Designing a minibinder against TsaE

The binder covers a patch of TsaE made of an exposed β-strand, the loops beside it and a helical stretch bearing leucines. The target is the tRNA threonylcarbamoyladenosine biosynthesis protein TsaE from the Terrabacteria group, and the binder is a 64-residue miniprotein.

Target sequence: MSTATQRERRFVSPDPAATTALGAALGAVACPADIVCLWGDLGAGKTHLAKAFGAALGVRETITSPSFILMAEYRGRMPLFHIDLYRLVDATDALAGGLIDDRQVEGVTLVEWPERLGSALPAARLDVIIDGSGDDPRTLTLRSIGEGALRYLKVVP

Starting binder: SRRVENYGSLRIIFEAEKVGEFFVDSVKIIDEKGRTVAYLLLYKGGEEEEVKELVRELSEKFLQ

This is the structural model for those sequences.
């Protein structure tokens, strides 16, 4: 029995521009098949970080997260899959688990509200945990789980 | 069921897809070369007018 490698870094973001810079740095090192889970309450900055991440991939479209969209695929230097599970309060793990399939191996997947995945939460991933609200600074905890996500920690200031 | 609309040179395909054991609505925006330029899976009960507006906005950005 083996345990996946797990490491973390913390970053204090004093303002939205600093969060944008981190999101861009993460996007710059994204590789196909990567899963990036964005944790935090409403208003923490998850979609803001996702937009910066996508821009670093060359995604031309403005990444949005309207409540009626479950998943969107965008074109950049690799496909970007943006999954927002906010509305899946009553959904089963089977629906959430079906959103992550073989198509994601060609690109990088960003997941907002990953706690809704339940047992379908990928074992190998990057967790980005955003604490803070309003005009206050954010504390971002970046946690790599598995070998493939370790590279993201190297870009954290 | 499947429904196809055109927006300029783009084809817009509305259909139901199976995700796991469930059917969800999907929208594909396909350019004149057959490439999918946007692909959306919709949570059930999405408001039709908001979906139409989003599809219009994405289509316009691509046609620029």
């Amino acid at each position: 029995m083996s345990t996946a490698t797990q490491r973390e870094r913390r970053f204090v973001s004093p303002d939205p521009a600093a969060t944008t810079a981190l999101g861009a740095a993460l996007g710059a090192v994204a590789c196909p098949a990567d899963i990036v889970c964005l944790w935090g309450d409403l208003g923490a900055g998850k979609t803001h970080l996702a937009k910066a991440f996508g821009a670093a991939l060359g995604v031309r479209e403005t990444i949005t997260s309207p409540s009626f969209i479950l998943m969107a695929e965008y074109r950049g230097r690799m496909p970007l899959f943006h999954i927002d599970l906010y509305r899946l309060v009553d959904a089963t793990d089977a629906l959430a688990g079906g959103l992550i399939d073989d198509r994601q191996v060609e690109g990088v997947t960003l997941v907002e509200w990953p706690e809704r995945l339940g047992s379908a939460l990928p074992a190998a991933r990057l967790d980005v945990i955003i604490d803070g609200s309003g005009d206050d600074p954010r504390t971002l905890t970046l946690r790599s789980i598995g070998e493939g996500a370790l590279r993201y920690l190297k870009v954290v200031p | 069921s499947r429904r196809v609309e055109n927006y300029g040179s783009l084809r817009i395909i509305f259909e139901a897809e199976k995700v796991g054991e469930f059917f969800v609505d999907s929208v594909k925006i396909i350019d004149e070369k057959g490439r999918t330029v946007a692909y959306l899976l919709l949570y059930k009960g999405g408001e039709e007018e908001e979906v139409k507006e989003l599809v219009r906005e994405l289509s316009e950005k691509f046609l620029q």

The binder's fourth strand pairs with the target strand, its Y39 and L41 making backbone hydrogen bonds to target E73, L70 and M71. Binder Y43, E50, V51 and L54 gather around target F68, while binder V19 and F22 reach target L95. Every structure here is computed, and each gain, loss or tie is a calculated estimate rather than a measurement. Each design is made from and compared with the current lead, initially the starting binder.

Design 1. What do R35K, L42S and E50S do together? Prediction: Predicted binding is greatly reduced, and no reliable pose emerges. Lysine keeps a positive charge at the loop position near target R75. The serines replace a strand leucine that only grazes the target and a helix glutamate resting on target F68, so lost packing or a less stable fold may be responsible.

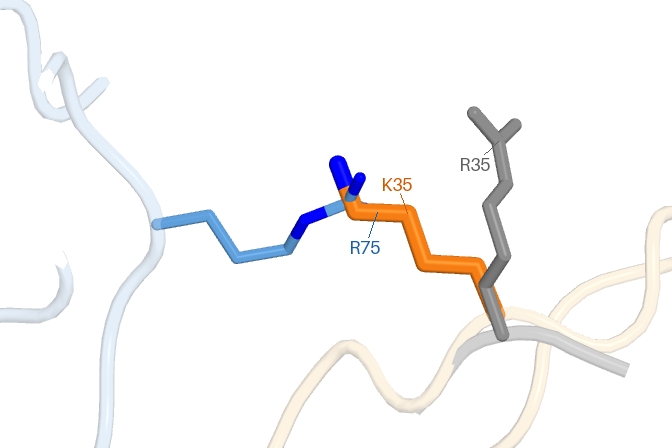
R35K beside target R75, with the old side chain gray, the new one orange and target residues blue. In every panel, a dashed line is a polar contact in that particular model; the text counts only contacts that most of the models share.

Design 2. How does the binder fare with Y39F, L40K and K61L? Prediction: It is a far poorer predicted binder and cannot be placed with confidence. In the current lead, strand residue L40 lies against target I69 and A72. A charged lysine plausibly suits that nonpolar spot badly, though its effect is not isolated.

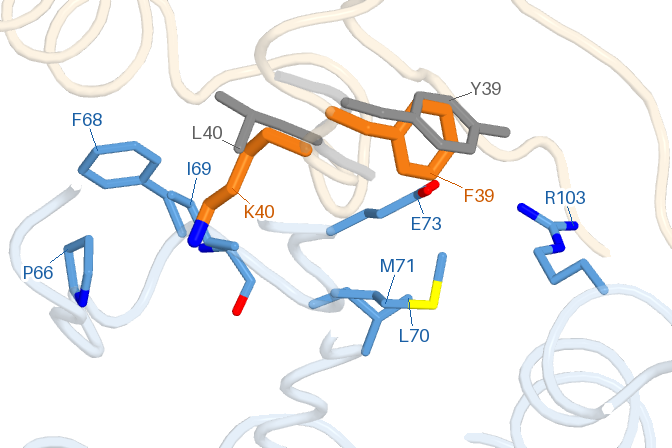
Y39F and L40K with target residues including I69, M71, E73 and R103.

Design 3. What follows from F22Y, L41K and E50K? Prediction: Predicted binding is reduced, leaving the pose uncertain. Binder L41 sits in the paired strand with its side chain on target M71, and binder E50 touches target F68. Two new positive charges may disturb this packing, while the part played by F22Y, near target L95, cannot be separated.

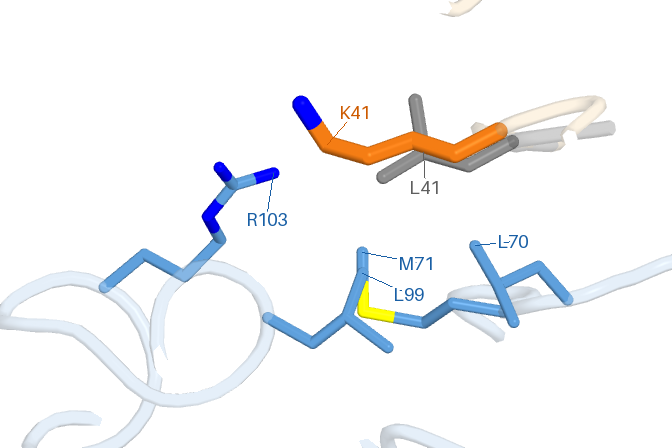
L41K with target L70, M71, L99 and R103.

Design 4. Do F22Y, T36V and Y43F make a difference? Prediction: Predicted binding is essentially unchanged, so the mutations are not kept. In its loop, binder F43 loses tyrosine's hydrogen bond to the backbone of target R87 but adds contact with target I69 and L70. Binder residue 22 moves from target L95 to L88, and residue 36 still only brushes target R75. Gains and losses may cancel.

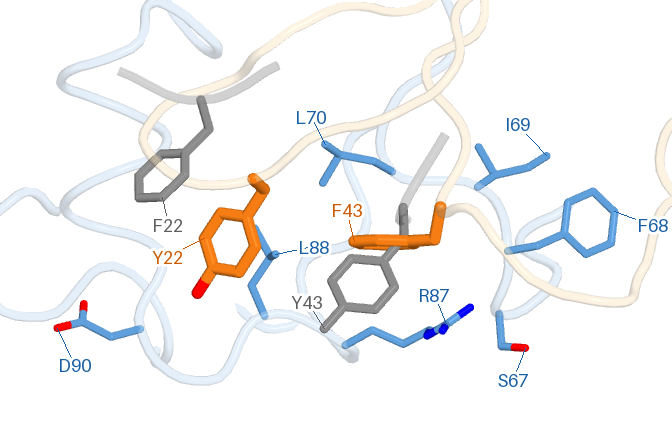
Y43F and F22Y with target residues including F68, I69, L70, R87 and L88.

Design 5. What happens with V19M, V24A and L40T? Prediction: The result is a much poorer predicted binder, with no dependable pose. All are strand positions: binder V19 normally fits against target L95, G98 and L99, V24 skims that patch, and binder L40 covers target I69 and A72. Methionine may crowd the helix, or the shorter, polar threonine may leave a gap.

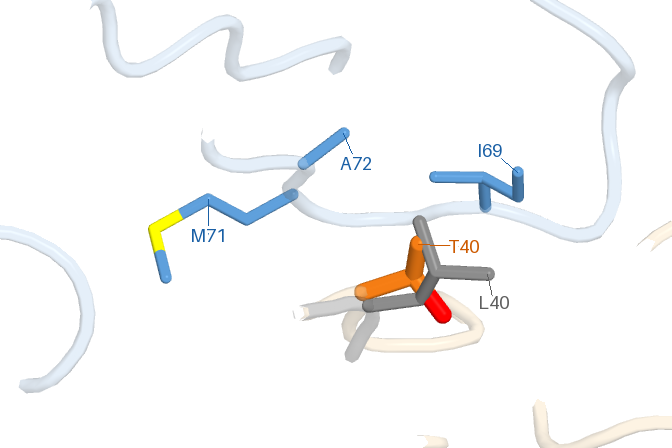
L40T with target I69, M71 and A72.

Design 6. How does the interface respond to F22E, L41W and E50S? Prediction: Predicted binding is sharply reduced, and the complex has no clear arrangement. A charge replaces the ring on target L95, a bulky indole replaces the leucine on target M71, and a side chain on target F68 is shortened. Any of these could spoil the fit.

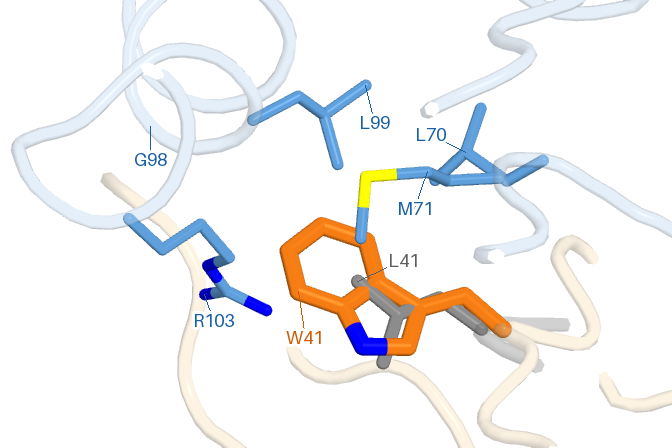
L41W with target L70, M71, G98, L99 and R103.

Design 7. What does Y43K do alone? Prediction: It makes a poorer predicted binder, whose position on the target is unresolved. Binder Y43 lies against target F68, R87 and L88 and hydrogen-bonds to the R87 backbone. A flexible lysine probably replaces the flat ring poorly, and it brings positive charge toward an arginine.

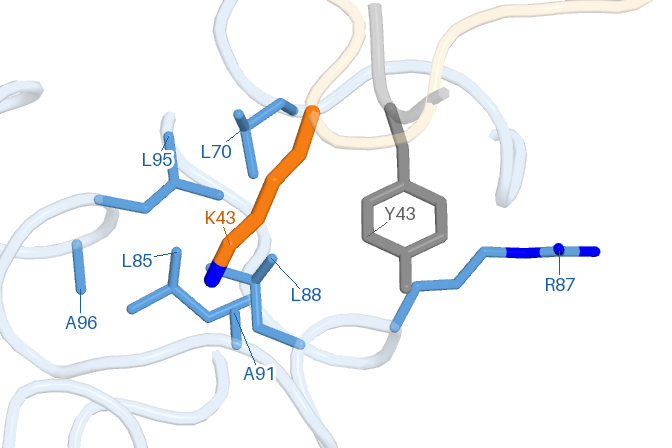
Y43K with target residues including L70, L85, R87 and L88.

Design 8. What comes of L40H, L41V and E50G? Prediction: Predicted binding is strongly reduced, with no trustworthy pose. Both leucines of the paired strand change, likely weakening their cover of target I69, M71 and A72. Glycine also removes a side chain from target F68 and may loosen the binder's helix.

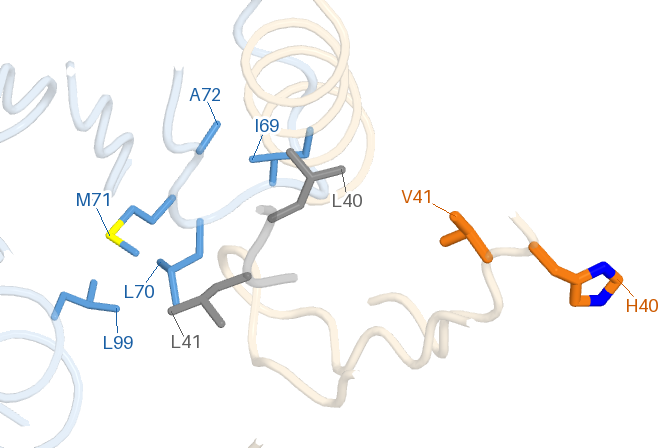
L41V and L40H with target I69, L70, M71, A72 and L99.

Design 9. How do Y39L, Y43K and L54I compare with the current lead? Prediction: This is a poorer predicted binder that finds no settled placement. It gives up the aromatic rings on target E73 and F68, and puts a β-branched residue in the helix facing target F68 and I69. Y43K, already unfavorable alone, could be enough to explain the result.

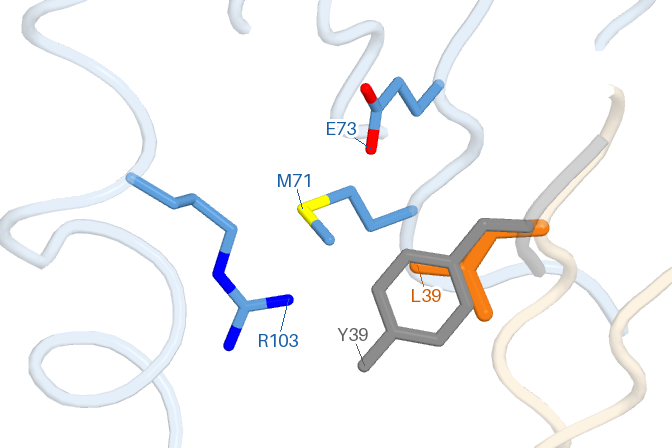
Y39L with target M71, E73 and R103.

Design 10. What does Y39F do alone? Prediction: Predicted binding is improved, and this design becomes the current lead. Binder F39 keeps the backbone pairing and packing with target E73, while the hydrogen bond to target R103 goes with the hydroxyl. That bond appears dispensable, though the contacts do not explain the gain. The drop in design 2 therefore probably involves its other mutations.

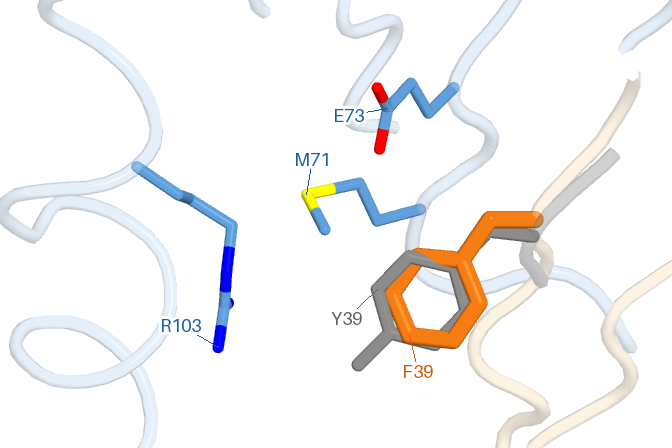
Y39F with target M71, E73 and R103.

Design 11. What is the effect of V19T? Prediction: Predicted binding is greatly reduced, and the pose becomes unreliable. Threonine is about the size of valine but trades a methyl for a hydroxyl. This second-strand position faces target L95, G98 and L99, a nonpolar surface where the hydroxyl would probably shed water without finding a partner.

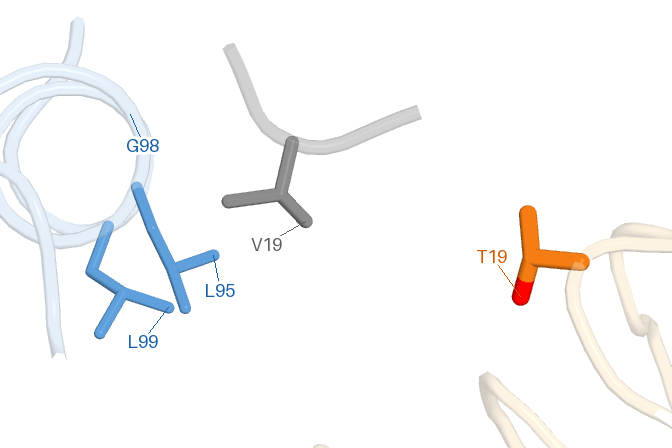
V19T with target L95, G98 and L99.

Design 12. Where do V37Q, K61E and Q64E take the design? Prediction: They give a better predicted binder, which becomes the current lead. Binder Q37, in the fourth strand, hydrogen-bonds to the backbone of target E73, which valine hardly reaches. Binder residue 61 loses its bonds to target R60 and T62, and residue 64 still has no lasting contact. The pose shifts: binder A38 pairs with target E73 and binder V24 meets target L95, while V19 leaves the target helix. Added bonding along the strand may help, but no mutation is tested alone.

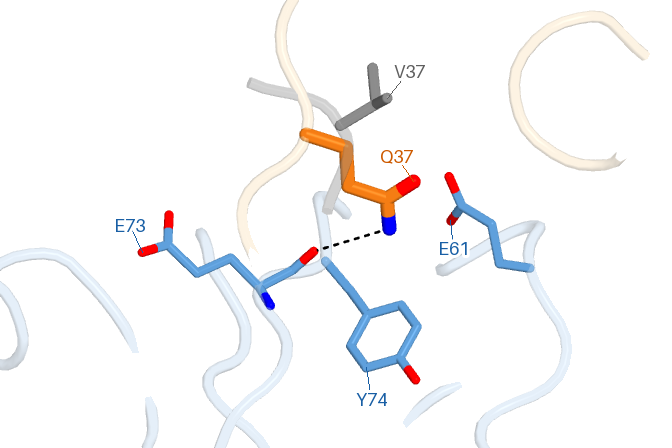
V37Q with target E61, E73 and Y74.

Design 13. What results from T36E, Y43K and E57K? Prediction: Predicted binding is much reduced, without a credible pose. Of the binder residues replaced, only Y43 touches the target consistently, at F68. Losing its ring may contribute, as may the altered charges at loop position 36 and helix position 57.

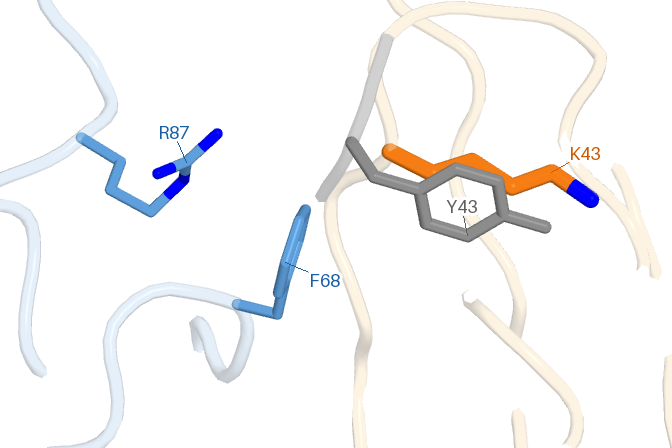
Y43K with target F68 and R87.

Design 14. How does the current lead take Y43K by itself? Prediction: It becomes a poorer predicted binder, so tyrosine stays. The pose shifts, and binder K43 touches target F68, L70 and R87, bonding to the backbones of F68 and R87. Binder V19 regains the target helix, but V24 and A38 lose their contacts. These exchanges do not clearly explain the decline, though its smaller size suggests the other mutations matter in design 13.

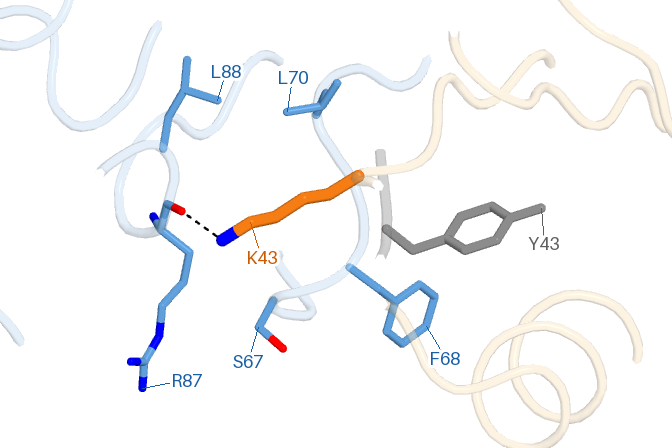
Y43K with target S67, F68, L70, R87 and L88.

Design 15. What do F22Y, G46A and F62I bring? Prediction: Predicted binding is greatly improved, and all three enter the current lead. In a shifted pose, third-strand residue Y22 leaves target V89 to rest on L95 and hydrogen-bond to T92. Two previously unengaged binder positions join in: loop A46 touches target F68, and helix I62 touches target E61 and makes a backbone hydrogen bond with target R60. Binder V19 returns to the target helix as V24 and A38 let go. The broader coverage may explain the gain, but F22Y cannot take sole credit and also appears in the neutral design 4.

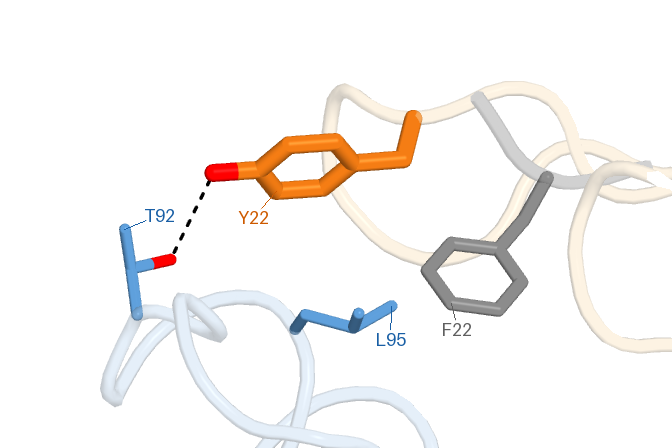
F22Y with target T92 and L95.

Design 16. Does A38G matter? Prediction: Predicted binding is about unchanged, and alanine is retained. This strand residue only grazes target E61 and E73, and glycine still grazes E73, so the methyl seems to add little. Binder E61 loses its packing on target T62 at no evident cost.

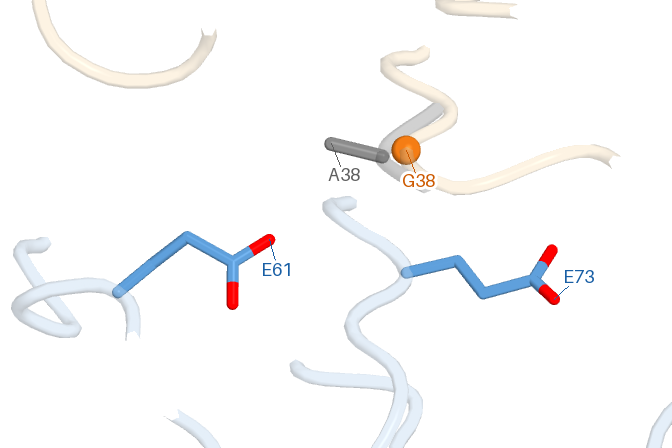
A38G with target E61 and E73.

Design 17. What about Y22E, L41F and Y43F? Prediction: Together they make a poorer predicted binder. Binder E22 loses the hydrogen bond to target T92, and binder F41 keeps its backbone pairing but stops packing against target L70. Binder F43 loses target L88 and the bond to the D84 backbone, while binder F39 no longer packs against target M71 and E73. These scattered losses probably add up.

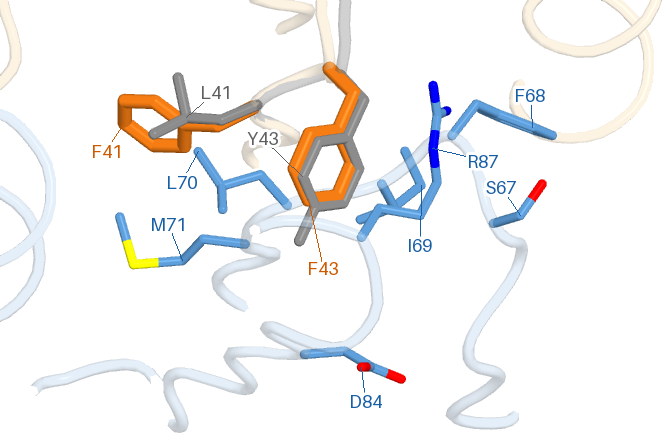
Y43F and L41F with target residues including F68, L70, M71, D84 and R87.

Design 18. How do F39W, L41P and V51K play out? Prediction: Predicted binding is severely reduced, and no convincing pose remains. Proline lacks the amide hydrogen used in strand pairing, so it likely disrupts the link to target L70 and M71. Tryptophan may also crowd target M71 and E73, and lysine puts a charge on the helix face meeting target F68.

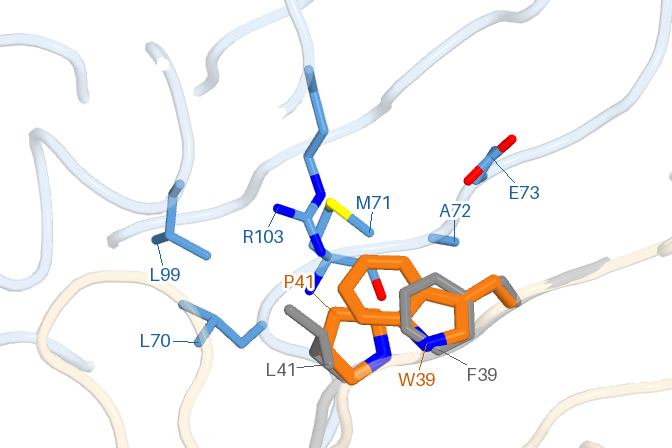
F39W and L41P with target residues including L70, M71, A72 and E73.

The best overall is design 15, a far better predicted binder than the start, with a confidently modelled interface. It carries F22Y, V37Q, Y39F, G46A, K61E, F62I and Q64E.

Final binder: SRRVENYGSLRIIFEAEKVGEYFVDSVKIIDEKGRTQAFLLLYKGAEEEEVKELVRELSEEILE

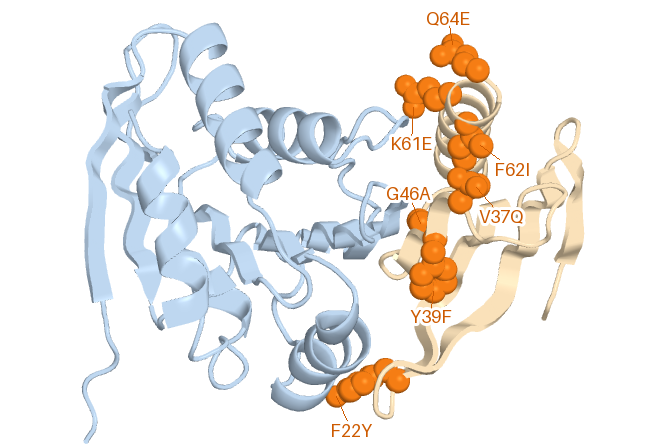
The final complex, with the target pale blue, the binder pale orange and side chains that differ from the start as orange spheres.

What does this target want from a binder? The predictions favor a strand that pairs with target L70, M71 and E73 and carries hydrophobic side chains: phenylalanine at binder position 39 and leucines at 40 and 41. Around target F68 they favor an aromatic ring at 43, tyrosine in the best design, supported by binder A46, E50, V51 and L54. At the patch around target L95, they favor nonpolar valine at 19 and an aromatic residue at 22, where tyrosine can also bond to target T92. Binder L58, E61 and I62 complete the interface along the target loop from R60 to T62.

The clearest things to avoid are threonine at 19 and lysine at 43, since each reduces predicted binding alone. Polar replacements at 40, substitutes for leucine at 41 and glutamate at 22 also look unfavorable, although that evidence comes only from combined mutations.